# Reading a nanobody interface, one mutation at a time

The target is the S1 motif domain of polyribonucleotide nucleotidyltransferase from Aquifex aeolicus. The site is a patch of beta strands and adjoining loops that mixes nonpolar and charged side chains.

Target sequence: GDVYEGKVVRVEPYGAFIEYAPGKVGLLHVSKMKERVKDARQKYKVGDVVKVKVVEIDEQGRPKFTDDV

Starting nanobody (VHH): EVQLLESGGGEVQPGGSLRLSCAASGFTLSSYFMSWYRQAPGKQREWVSTIYTEGSTWYAESVKGRFTISRDNAKNTLYLQMSSLRAEDTAVYYCARLNFRDEGPSVDLIPDVWGQGTLVTVKP

Modelled complex:
Amino acid sequence: GDVYEGKVVRVEPYGAFIEYAPGKVGLLHVSKMKERVKDARQKYKVGDVVKVKVVEIDEQGRPKFTDDV
Amino acid sequence: EVQLLESGGGEVQPGGSLRLSCAASGFTLSSYFMSWYRQAPGKQREWVSTIYTEGSTWYAESVKGRFTISRDNAKNTLYLQMSSLRAEDTAVYYCARLNFRDEGPSVDLIPDVWGQGTLVTVKP
Repeated sequence: GDVYEGKVVRVEPYGAFIEYAPGKVGLLHVSKMKERVKDARQKYKVGDVVKVKVVEIDEQGRPKFTDDV
Repeated sequence: EVQLLESGGGEVQPGGSLRLSCAASGFTLSSYFMSWYRQAPGKQREWVSTIYTEGSTWYAESVKGRFTISRDNAKNTLYLQMSSLRAEDTAVYYCARLNFRDEGPSVDLIPDVWGQGTLVTVKP
């Protein structure tokens, strides 16, 4: 449930990758966005600052995010 | 070959300013996320600032408002303008090129090239 202020480092149609600490990247998937979009590139670009909250941790310990904070 | 060479370090009084330079060779600097790190005596190397490929910047809280990362793409050179320097800023400063390490759905953004470092000493 922690909230981070992160920065977008890569955007794919399925989601945006967020650097939330130096070298640490997590995924903000389109299905976890407050505003529903079909392509994450419609909402985010590299360099955007976004507040994100951890909604799950994958098998390798990497967070998956929502922007619904 | 790919190389990073820092310069501009030296001694400075508290409250002073320095500009560090990092000359890149063997690659186009603007094609990579670039960072400054620093390492104080007896401490782990810590992140200072990053400039993204599109030009946006990010800073460690301890330097925000005092340091500015920038680049000159024509000179293939990264800069760190440091101001309002404090004793705790004393460190060897390293420039680093970052790269993505993709492993399927996992993405890491980590240093893959380091410079040799330049010493900044802020007098007590």

Numbering is sequential along each chain and follows no antibody scheme. At the start, the binder's Phe33 (CDR1), Tyr52 (CDR2), Phe100 and Leu109 (both CDR3) gather around target Val9. CDR2 also meets target Lys7 and Glu19, while CDR3 reaches target Arg10, Phe17 and Arg62.

All structures here are computer models, and the effects on binding are predicted from them, not measured. Each mutant is made from and compared with the current lead, initially the starting design.

## 1. Alanine in place of Glu54

The binder's Glu54, in CDR2, rests against target Val46 and hydrogen-bonds to the backbone of target Gly47. What does alanine do here?

Result: Predicted affinity falls sharply, and the starting design remains the lead. The mutant has no reliable pose. Losing the carboxylate, with its charge and hydrogen bond, is a plausible cause.

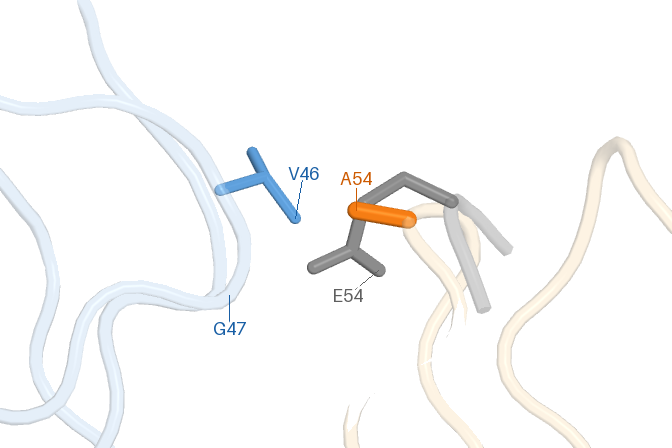
Alanine (orange) in place of Glu54 (gray), with target Val46 and Gly47 in blue. These views use one predicted model apiece and draw its polar contacts as dashes; a bond that most other predictions lack is treated as absent in the text.

## 2. Leucine in place of Val107

In CDR3, Val107 lies against target Phe17. How does leucine, one carbon larger, compare?

Result: Predicted affinity is about the same, so valine stays. Leucine touches target Arg10 and Val25 as well as Phe17, but the wider contact brings no clear benefit.

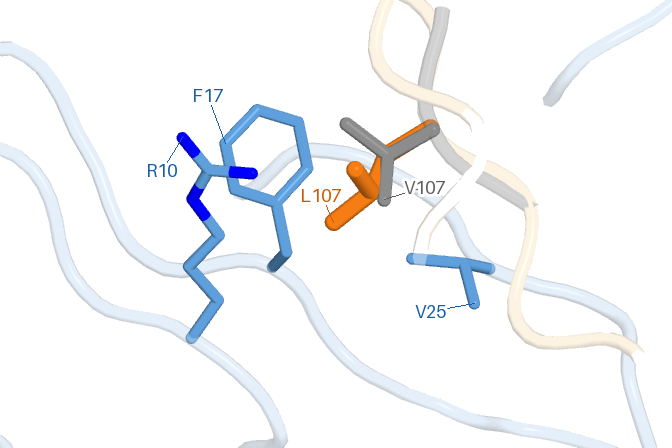
Leucine in place of Val107, with target Arg10, Phe17 and Val25.

## 3. Aspartate in place of Glu54

The binder's Glu54 reaches target Val46 and Gly47. What happens when aspartate carries the same charge on a shorter side chain?

Result: The mutation is predicted to strengthen binding, and this mutant becomes the current lead. Asp54 only grazes those residues. Binder Ser56 gains a hydrogen bond to target Lys7, while Thr57 and Trp58 lose their contacts with that lysine and Tyr52 leaves target Gly47. The shorter acid may let CDR2 settle more favorably.

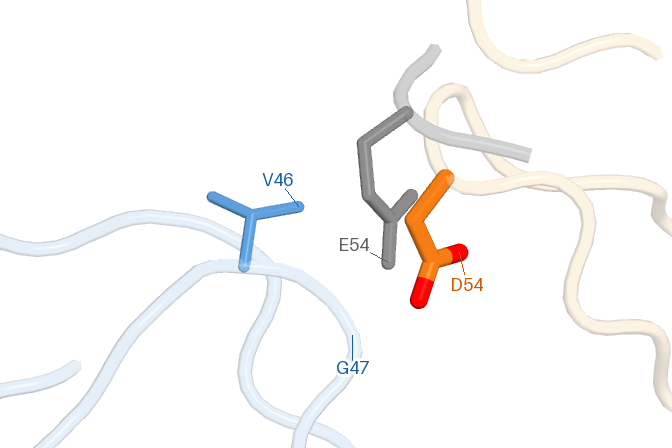
Aspartate in place of Glu54, with target Val46 and Gly47.

## 4. Glycine in place of Ser106

In the current lead, Ser106 of CDR3 leans on target Arg62 and hydrogen-bonds to it. What follows from glycine, which has no side chain?

Result: Predicted affinity rises, and Gly106 is carried forward with Asp54. Glycine hardly meets Arg62, but binder Glu103 now forms a salt bridge with it. Extra room or backbone freedom probably lets the charges pair.

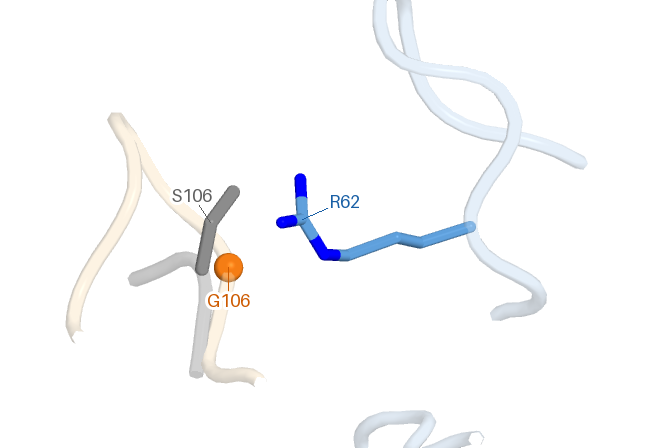
Glycine in place of Ser106, with target Arg62.

## 5. Tyrosine in place of Glu103

Glu103 of CDR3 now pairs with target Arg62. How does tyrosine fare in this position?

Result: Binding is predicted to weaken greatly, so Glu103 stays. Tyrosine lies against Arg62, and binder Trp58 loses contact with target Ala21. A neutral ring seems a poor substitute for the salt bridge.

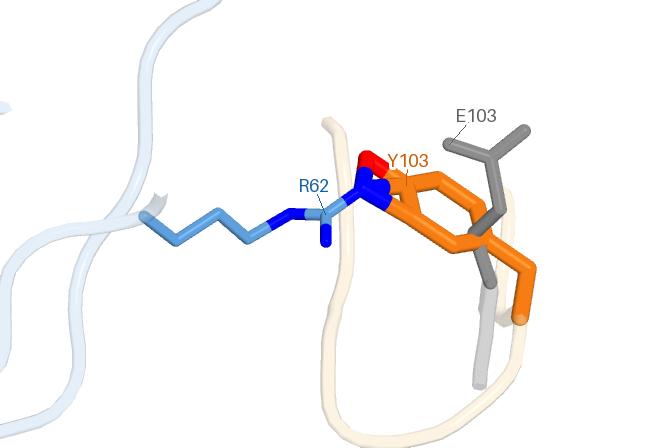
Tyrosine in place of Glu103, with target Arg62.

## 6. Tryptophan in place of Gly106

The binder's Gly106 makes only glancing contact with target Arg62. What is the effect of tryptophan, the largest side chain?

Result: Predicted affinity falls steeply, and glycine is kept. Tryptophan touches target Phe17, Gly26, Leu27 and Arg62. Binder Pro105 gains a backbone hydrogen bond to target Tyr14, and binder Val107 reaches target Arg10. However, binder Asp108 loses its salt bridge to Arg62, suggesting that the bulk disrupts more than the new contacts repay.

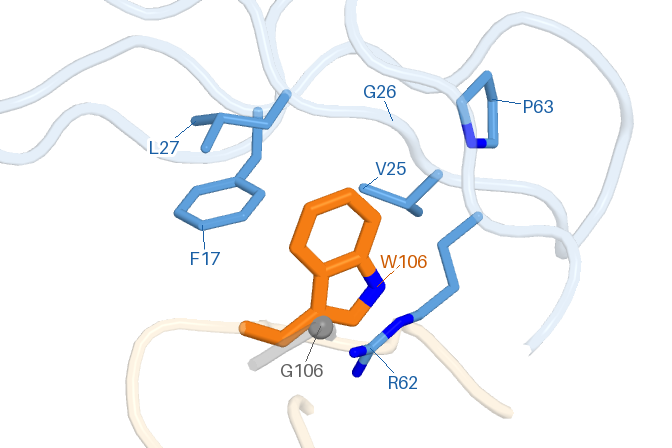
Tryptophan in place of Gly106, with target Phe17, Gly26, Leu27 and Arg62 among the residues shown.

## 7. Glutamine in place of Gly106

The same glycine sits at the edge of target Arg62. What does a flexible, polar glutamine do there?

Result: It is predicted to weaken binding, and the lead is unchanged. Glutamine rests on Arg62, while binder Glu103 loses its salt bridge. Like serine and tryptophan, it may hinder the binder's acids from pairing with this arginine.

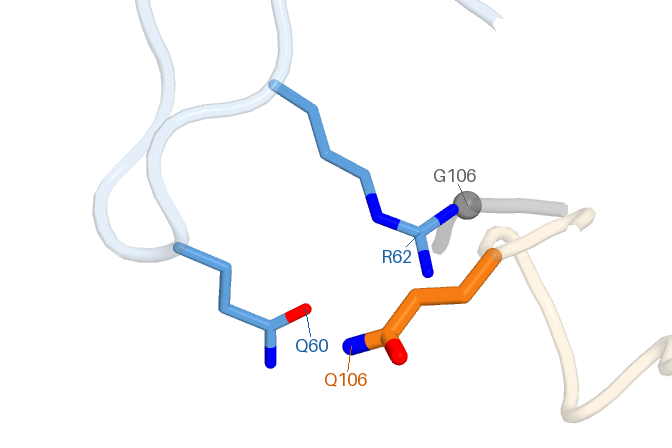
Glutamine in place of Gly106, with target Gln60 and Arg62.

## 8. Histidine in place of Leu109

Leu109 of CDR3 contacts target Val9. How does the interface respond to histidine?

Result: Predicted affinity falls a long way, so leucine stays. No dependable pose emerges. A polar ring probably suits the nonpolar surroundings of Val9 less well than leucine does.

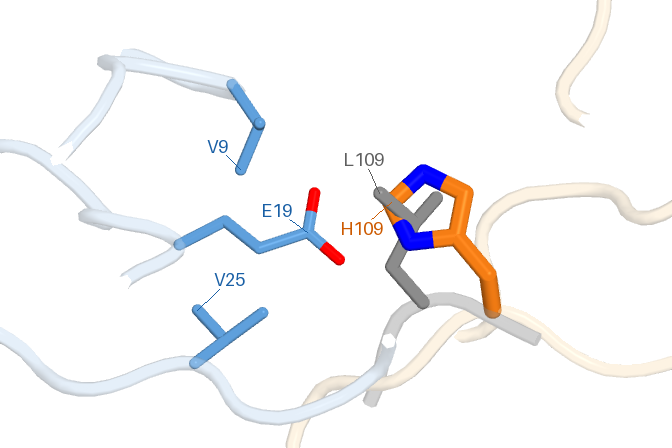
Histidine in place of Leu109, with target Val9, Glu19 and Val25.

## 9. Aspartate in place of Phe33

In the current lead, Phe33 of CDR1 spans target Val9 and Val46. What changes with aspartate?

Result: The mutation is predicted to weaken binding severely and is dropped. The binder cannot be placed with confidence. Aspartate would remove a broad nonpolar surface and set a charge against the valines, which is probably costly.

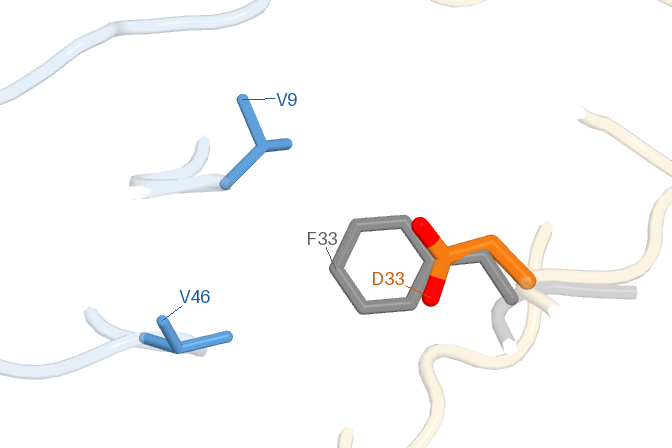
Aspartate in place of Phe33, with target Val9 and Val46.

## 10. Leucine in place of Val107

Binder Val107 still contacts target Phe17. What does leucine do now that the lead carries Asp54 and Gly106?

Result: Predicted affinity falls sharply, and valine is retained. The mutation that was neutral in mutant 2 now yields no trustworthy pose, so contacts cannot explain it. The intervening changes, perhaps the adjacent glycine, may have altered how the loop accommodates leucine.

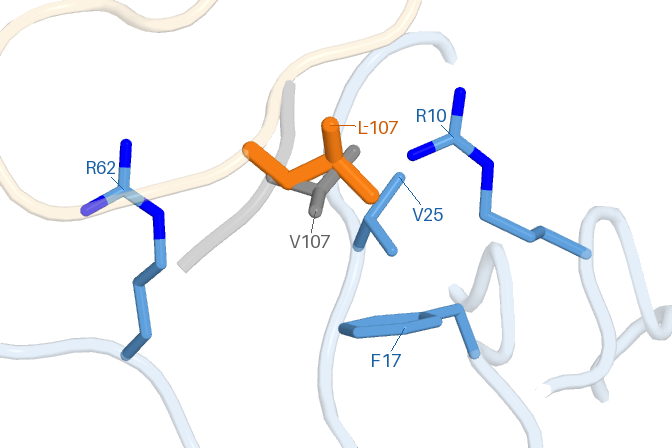
Leucine in place of Val107, with target Arg10, Phe17, Val25 and Arg62.

## 11. Asparagine in place of Trp58

Trp58 of CDR2 covers target Glu19, Ala21 and Pro22. How does a small, polar asparagine compare?

Result: Predicted affinity rises, and Asn58 joins Asp54 and Gly106 in the current lead. Asparagine merely brushes target Lys7, so its contacts do not explain the gain. The large ring may have fitted awkwardly beside the charged Glu19.

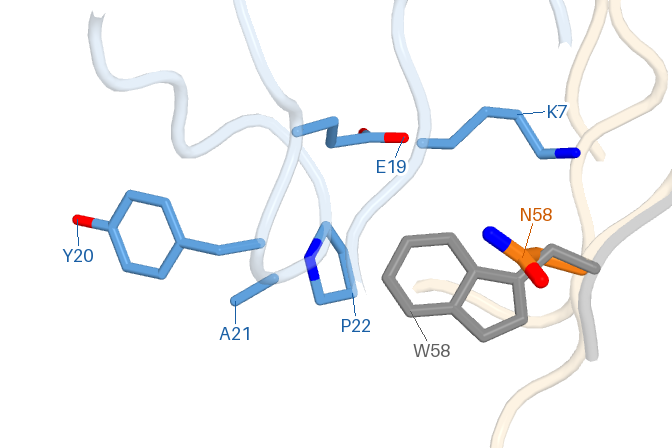
Asparagine in place of Trp58, with target Lys7, Glu19, Tyr20, Ala21 and Pro22.

## 12. Glutamine in place of Ser56

Ser56 of CDR2 hydrogen-bonds to target Lys7. What happens with glutamine, a longer polar residue?

Result: Binding is predicted to weaken markedly, and serine stays. Glutamine keeps the hydrogen bond, lies along Lys7 and bonds to the backbone of target Gly47. Meanwhile, binder Phe33 leaves target Val46 and binder Tyr52 leaves target Val9. The local gains appear to come at the expense of nonpolar packing.

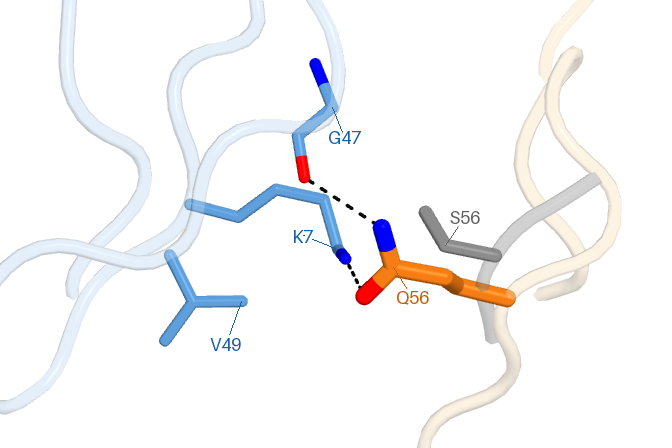
Glutamine in place of Ser56, with target Lys7, Gly47 and Val49.

## 13. Glycine in place of Asp108

Asp108 of CDR3 forms a salt bridge with target Arg62. What is the effect of glycine here?

Result: Predicted affinity falls, so the lead keeps Asp108. Glycine only skims target Gly23 and Val25. The missing charge pair is the simplest explanation.

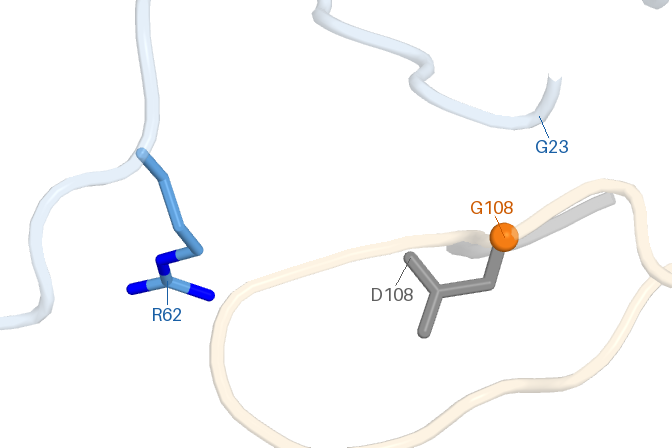
Glycine in place of Asp108, with target Gly23 and Arg62.

## 14. Isoleucine in place of Val107

Binder Val107 sits against target Phe17. How does isoleucine, which also branches at the beta carbon, fare?

Result: Predicted affinity is essentially unchanged, and valine remains. Isoleucine keeps the Phe17 contact and adds target Arg10. Its valine-like branching may preserve the loop's shape, while the extra carbon offers little.

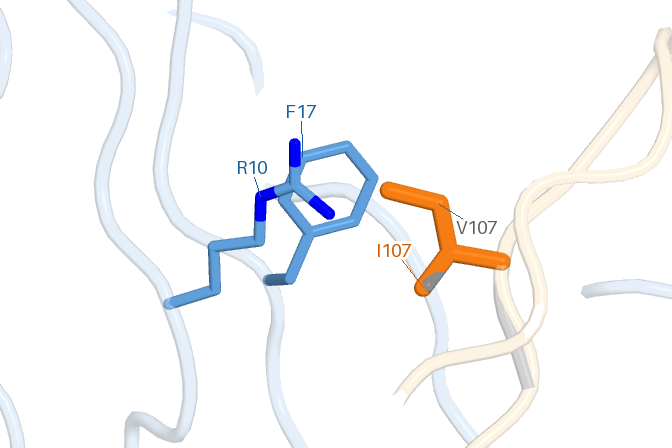
Isoleucine in place of Val107, with target Arg10 and Phe17.

## 15. Glutamine in place of Asn58

Binder Asn58 scarcely reaches target Lys7. What follows when glutamine extends the amide by one carbon?

Result: The mutation is predicted to weaken binding, and asparagine is kept. Glutamine makes fuller contact with Lys7. Together with the tryptophan comparison, this suggests that a compact residue fits position 58 better.

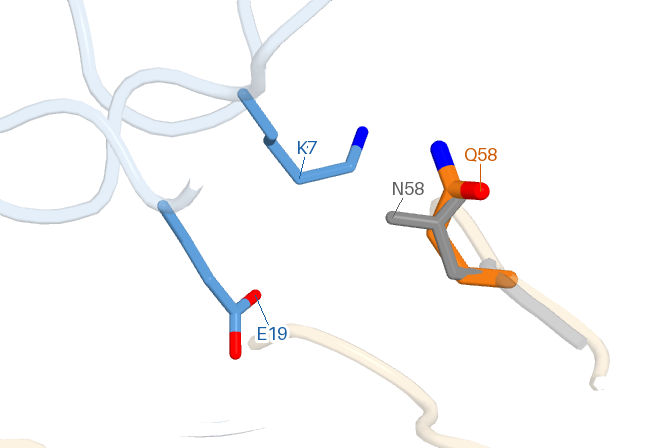
Glutamine in place of Asn58, with target Lys7 and Glu19.

## 16. Methionine in place of Thr53

Thr53 of CDR2 lightly touches target Val46. What does a long, nonpolar methionine do?

Result: Predicted affinity falls heavily, leaving threonine in the lead. With no credible pose, the cause is uncertain. Threonine may help shape the loop between binder Tyr52 and Asp54.

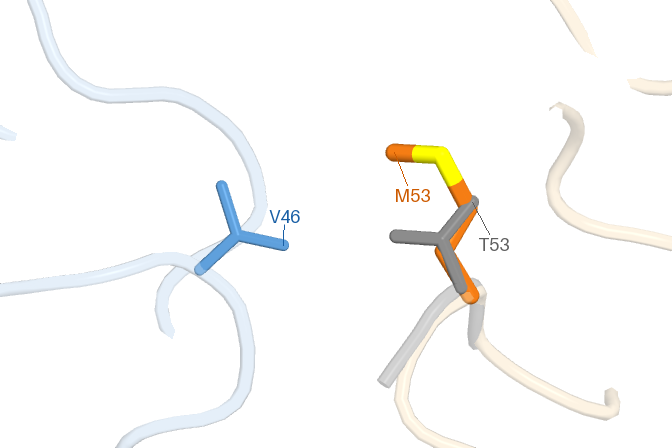
Methionine in place of Thr53, with target Val46.

## 17. Serine in place of Asp54

Binder Asp54 has only faint contact with target Val46 and Gly47. How does a small, neutral serine compare?

Result: Serine is predicted to weaken binding greatly and is not kept. Its contacts are similarly faint, and binder Thr57 regains a backbone hydrogen bond to target Lys7, so contacts do not account for the loss. The acid may contribute through longer-range attraction to the target's lysines.

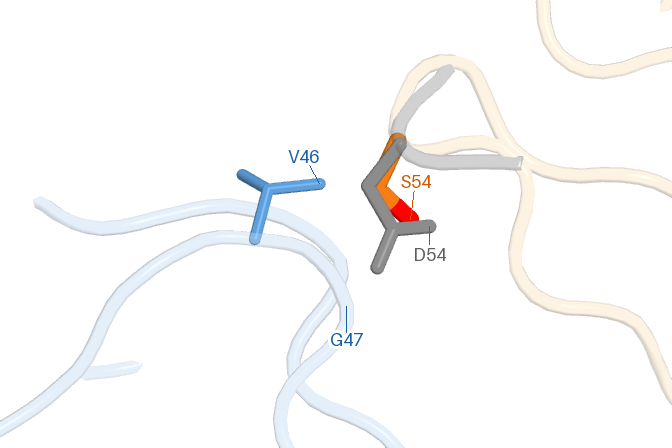
Serine in place of Asp54, with target Val46 and Gly47.

## 18. Leucine in place of Ser56

Binder Ser56 holds a hydrogen bond with target Lys7. What changes with a nonpolar leucine?

Result: Predicted affinity falls steeply, and serine stays. The mutant lacks a convincing pose. Leucine's side chain cannot hydrogen-bond and, like glutamine, may be too large for this spot.

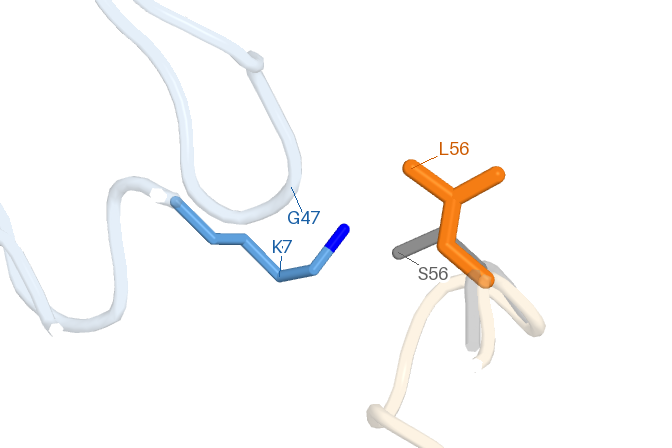
Leucine in place of Ser56, with target Lys7 and Gly47.

## 19. Leucine in place of Asp54

Binder Asp54 lies at the fringe of target Val46 and Gly47. What does leucine, similar in shape but nonpolar, do here?

Result: Binding is predicted to weaken sharply, so Asp54 stays. No reliable pose is found. Alanine, serine and leucine all fare far worse than the acid they replace, which points to a role for negative charge.

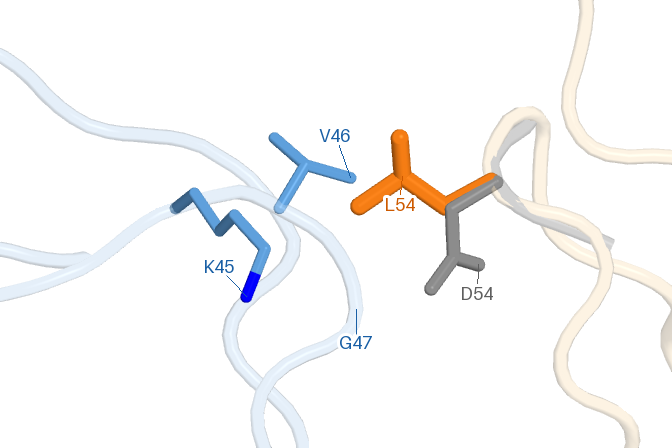
Leucine in place of Asp54, laid onto the earlier design's pose, with target Lys45, Val46 and Gly47.

## The best design and what the target wants

Mutant 11 is the best overall, with aspartate in place of Glu54, asparagine in place of Trp58 and glycine in place of Ser106. Its predicted affinity is far above that of the starting design, and its interface is modelled with moderate confidence.

Final sequence: EVQLLESGGGEVQPGGSLRLSCAASGFTLSSYFMSWYRQAPGKQREWVSTIYTDGSTNYAESVKGRFTISRDNAKNTLYLQMSSLRAEDTAVYYCARLNFRDEGPGVDLIPDVWGQGTLVTVKP

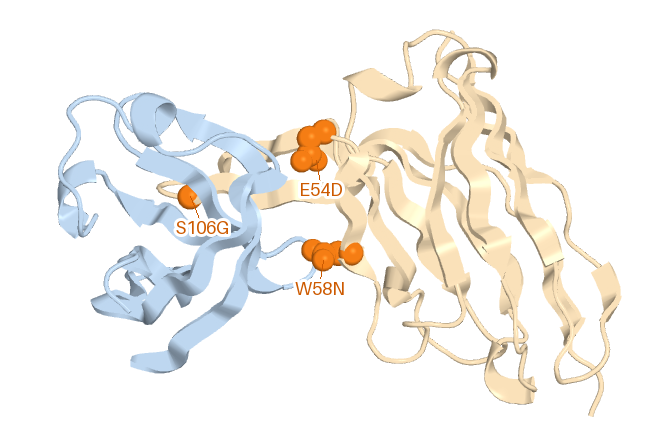
The whole final complex, with the target in pale blue, the binder in pale orange and the side chains that differ from the start as orange spheres.

The predictions favor aromatic cover for target Val9, supplied by binder Phe33, Tyr52 and Phe100. Framework Trp47 rests on target Pro22, and a beta-branched valine or isoleucine at binder position 107 suits target Phe17. Around this nonpolar center, the target's charges have partners: binder Asp102 pairs with Arg10 and Asp108 with Arg62, while Tyr52 hydrogen-bonds to Glu19 and Ser56 to Lys7. The roles of binder positions 47, 52, 100 and 102 rest on modelled contacts alone, since no mutant alters them.

The predictions also favor a short acid at binder position 54, a compact residue at 58 and glycine at 106. Binder Thr53, Glu103 and Leu109 are worth keeping, although none is a main contact in the final model. They disfavor neutral replacements for the acids at 54, 103 and 108, polar ones at 33 and 109, and added bulk at 53, 56, 58 and 106, as well as leucine at 107 alongside Asp54 and Gly106. On this surface, added contacts are not expected to help when they displace a salt bridge or the packing around target Val9.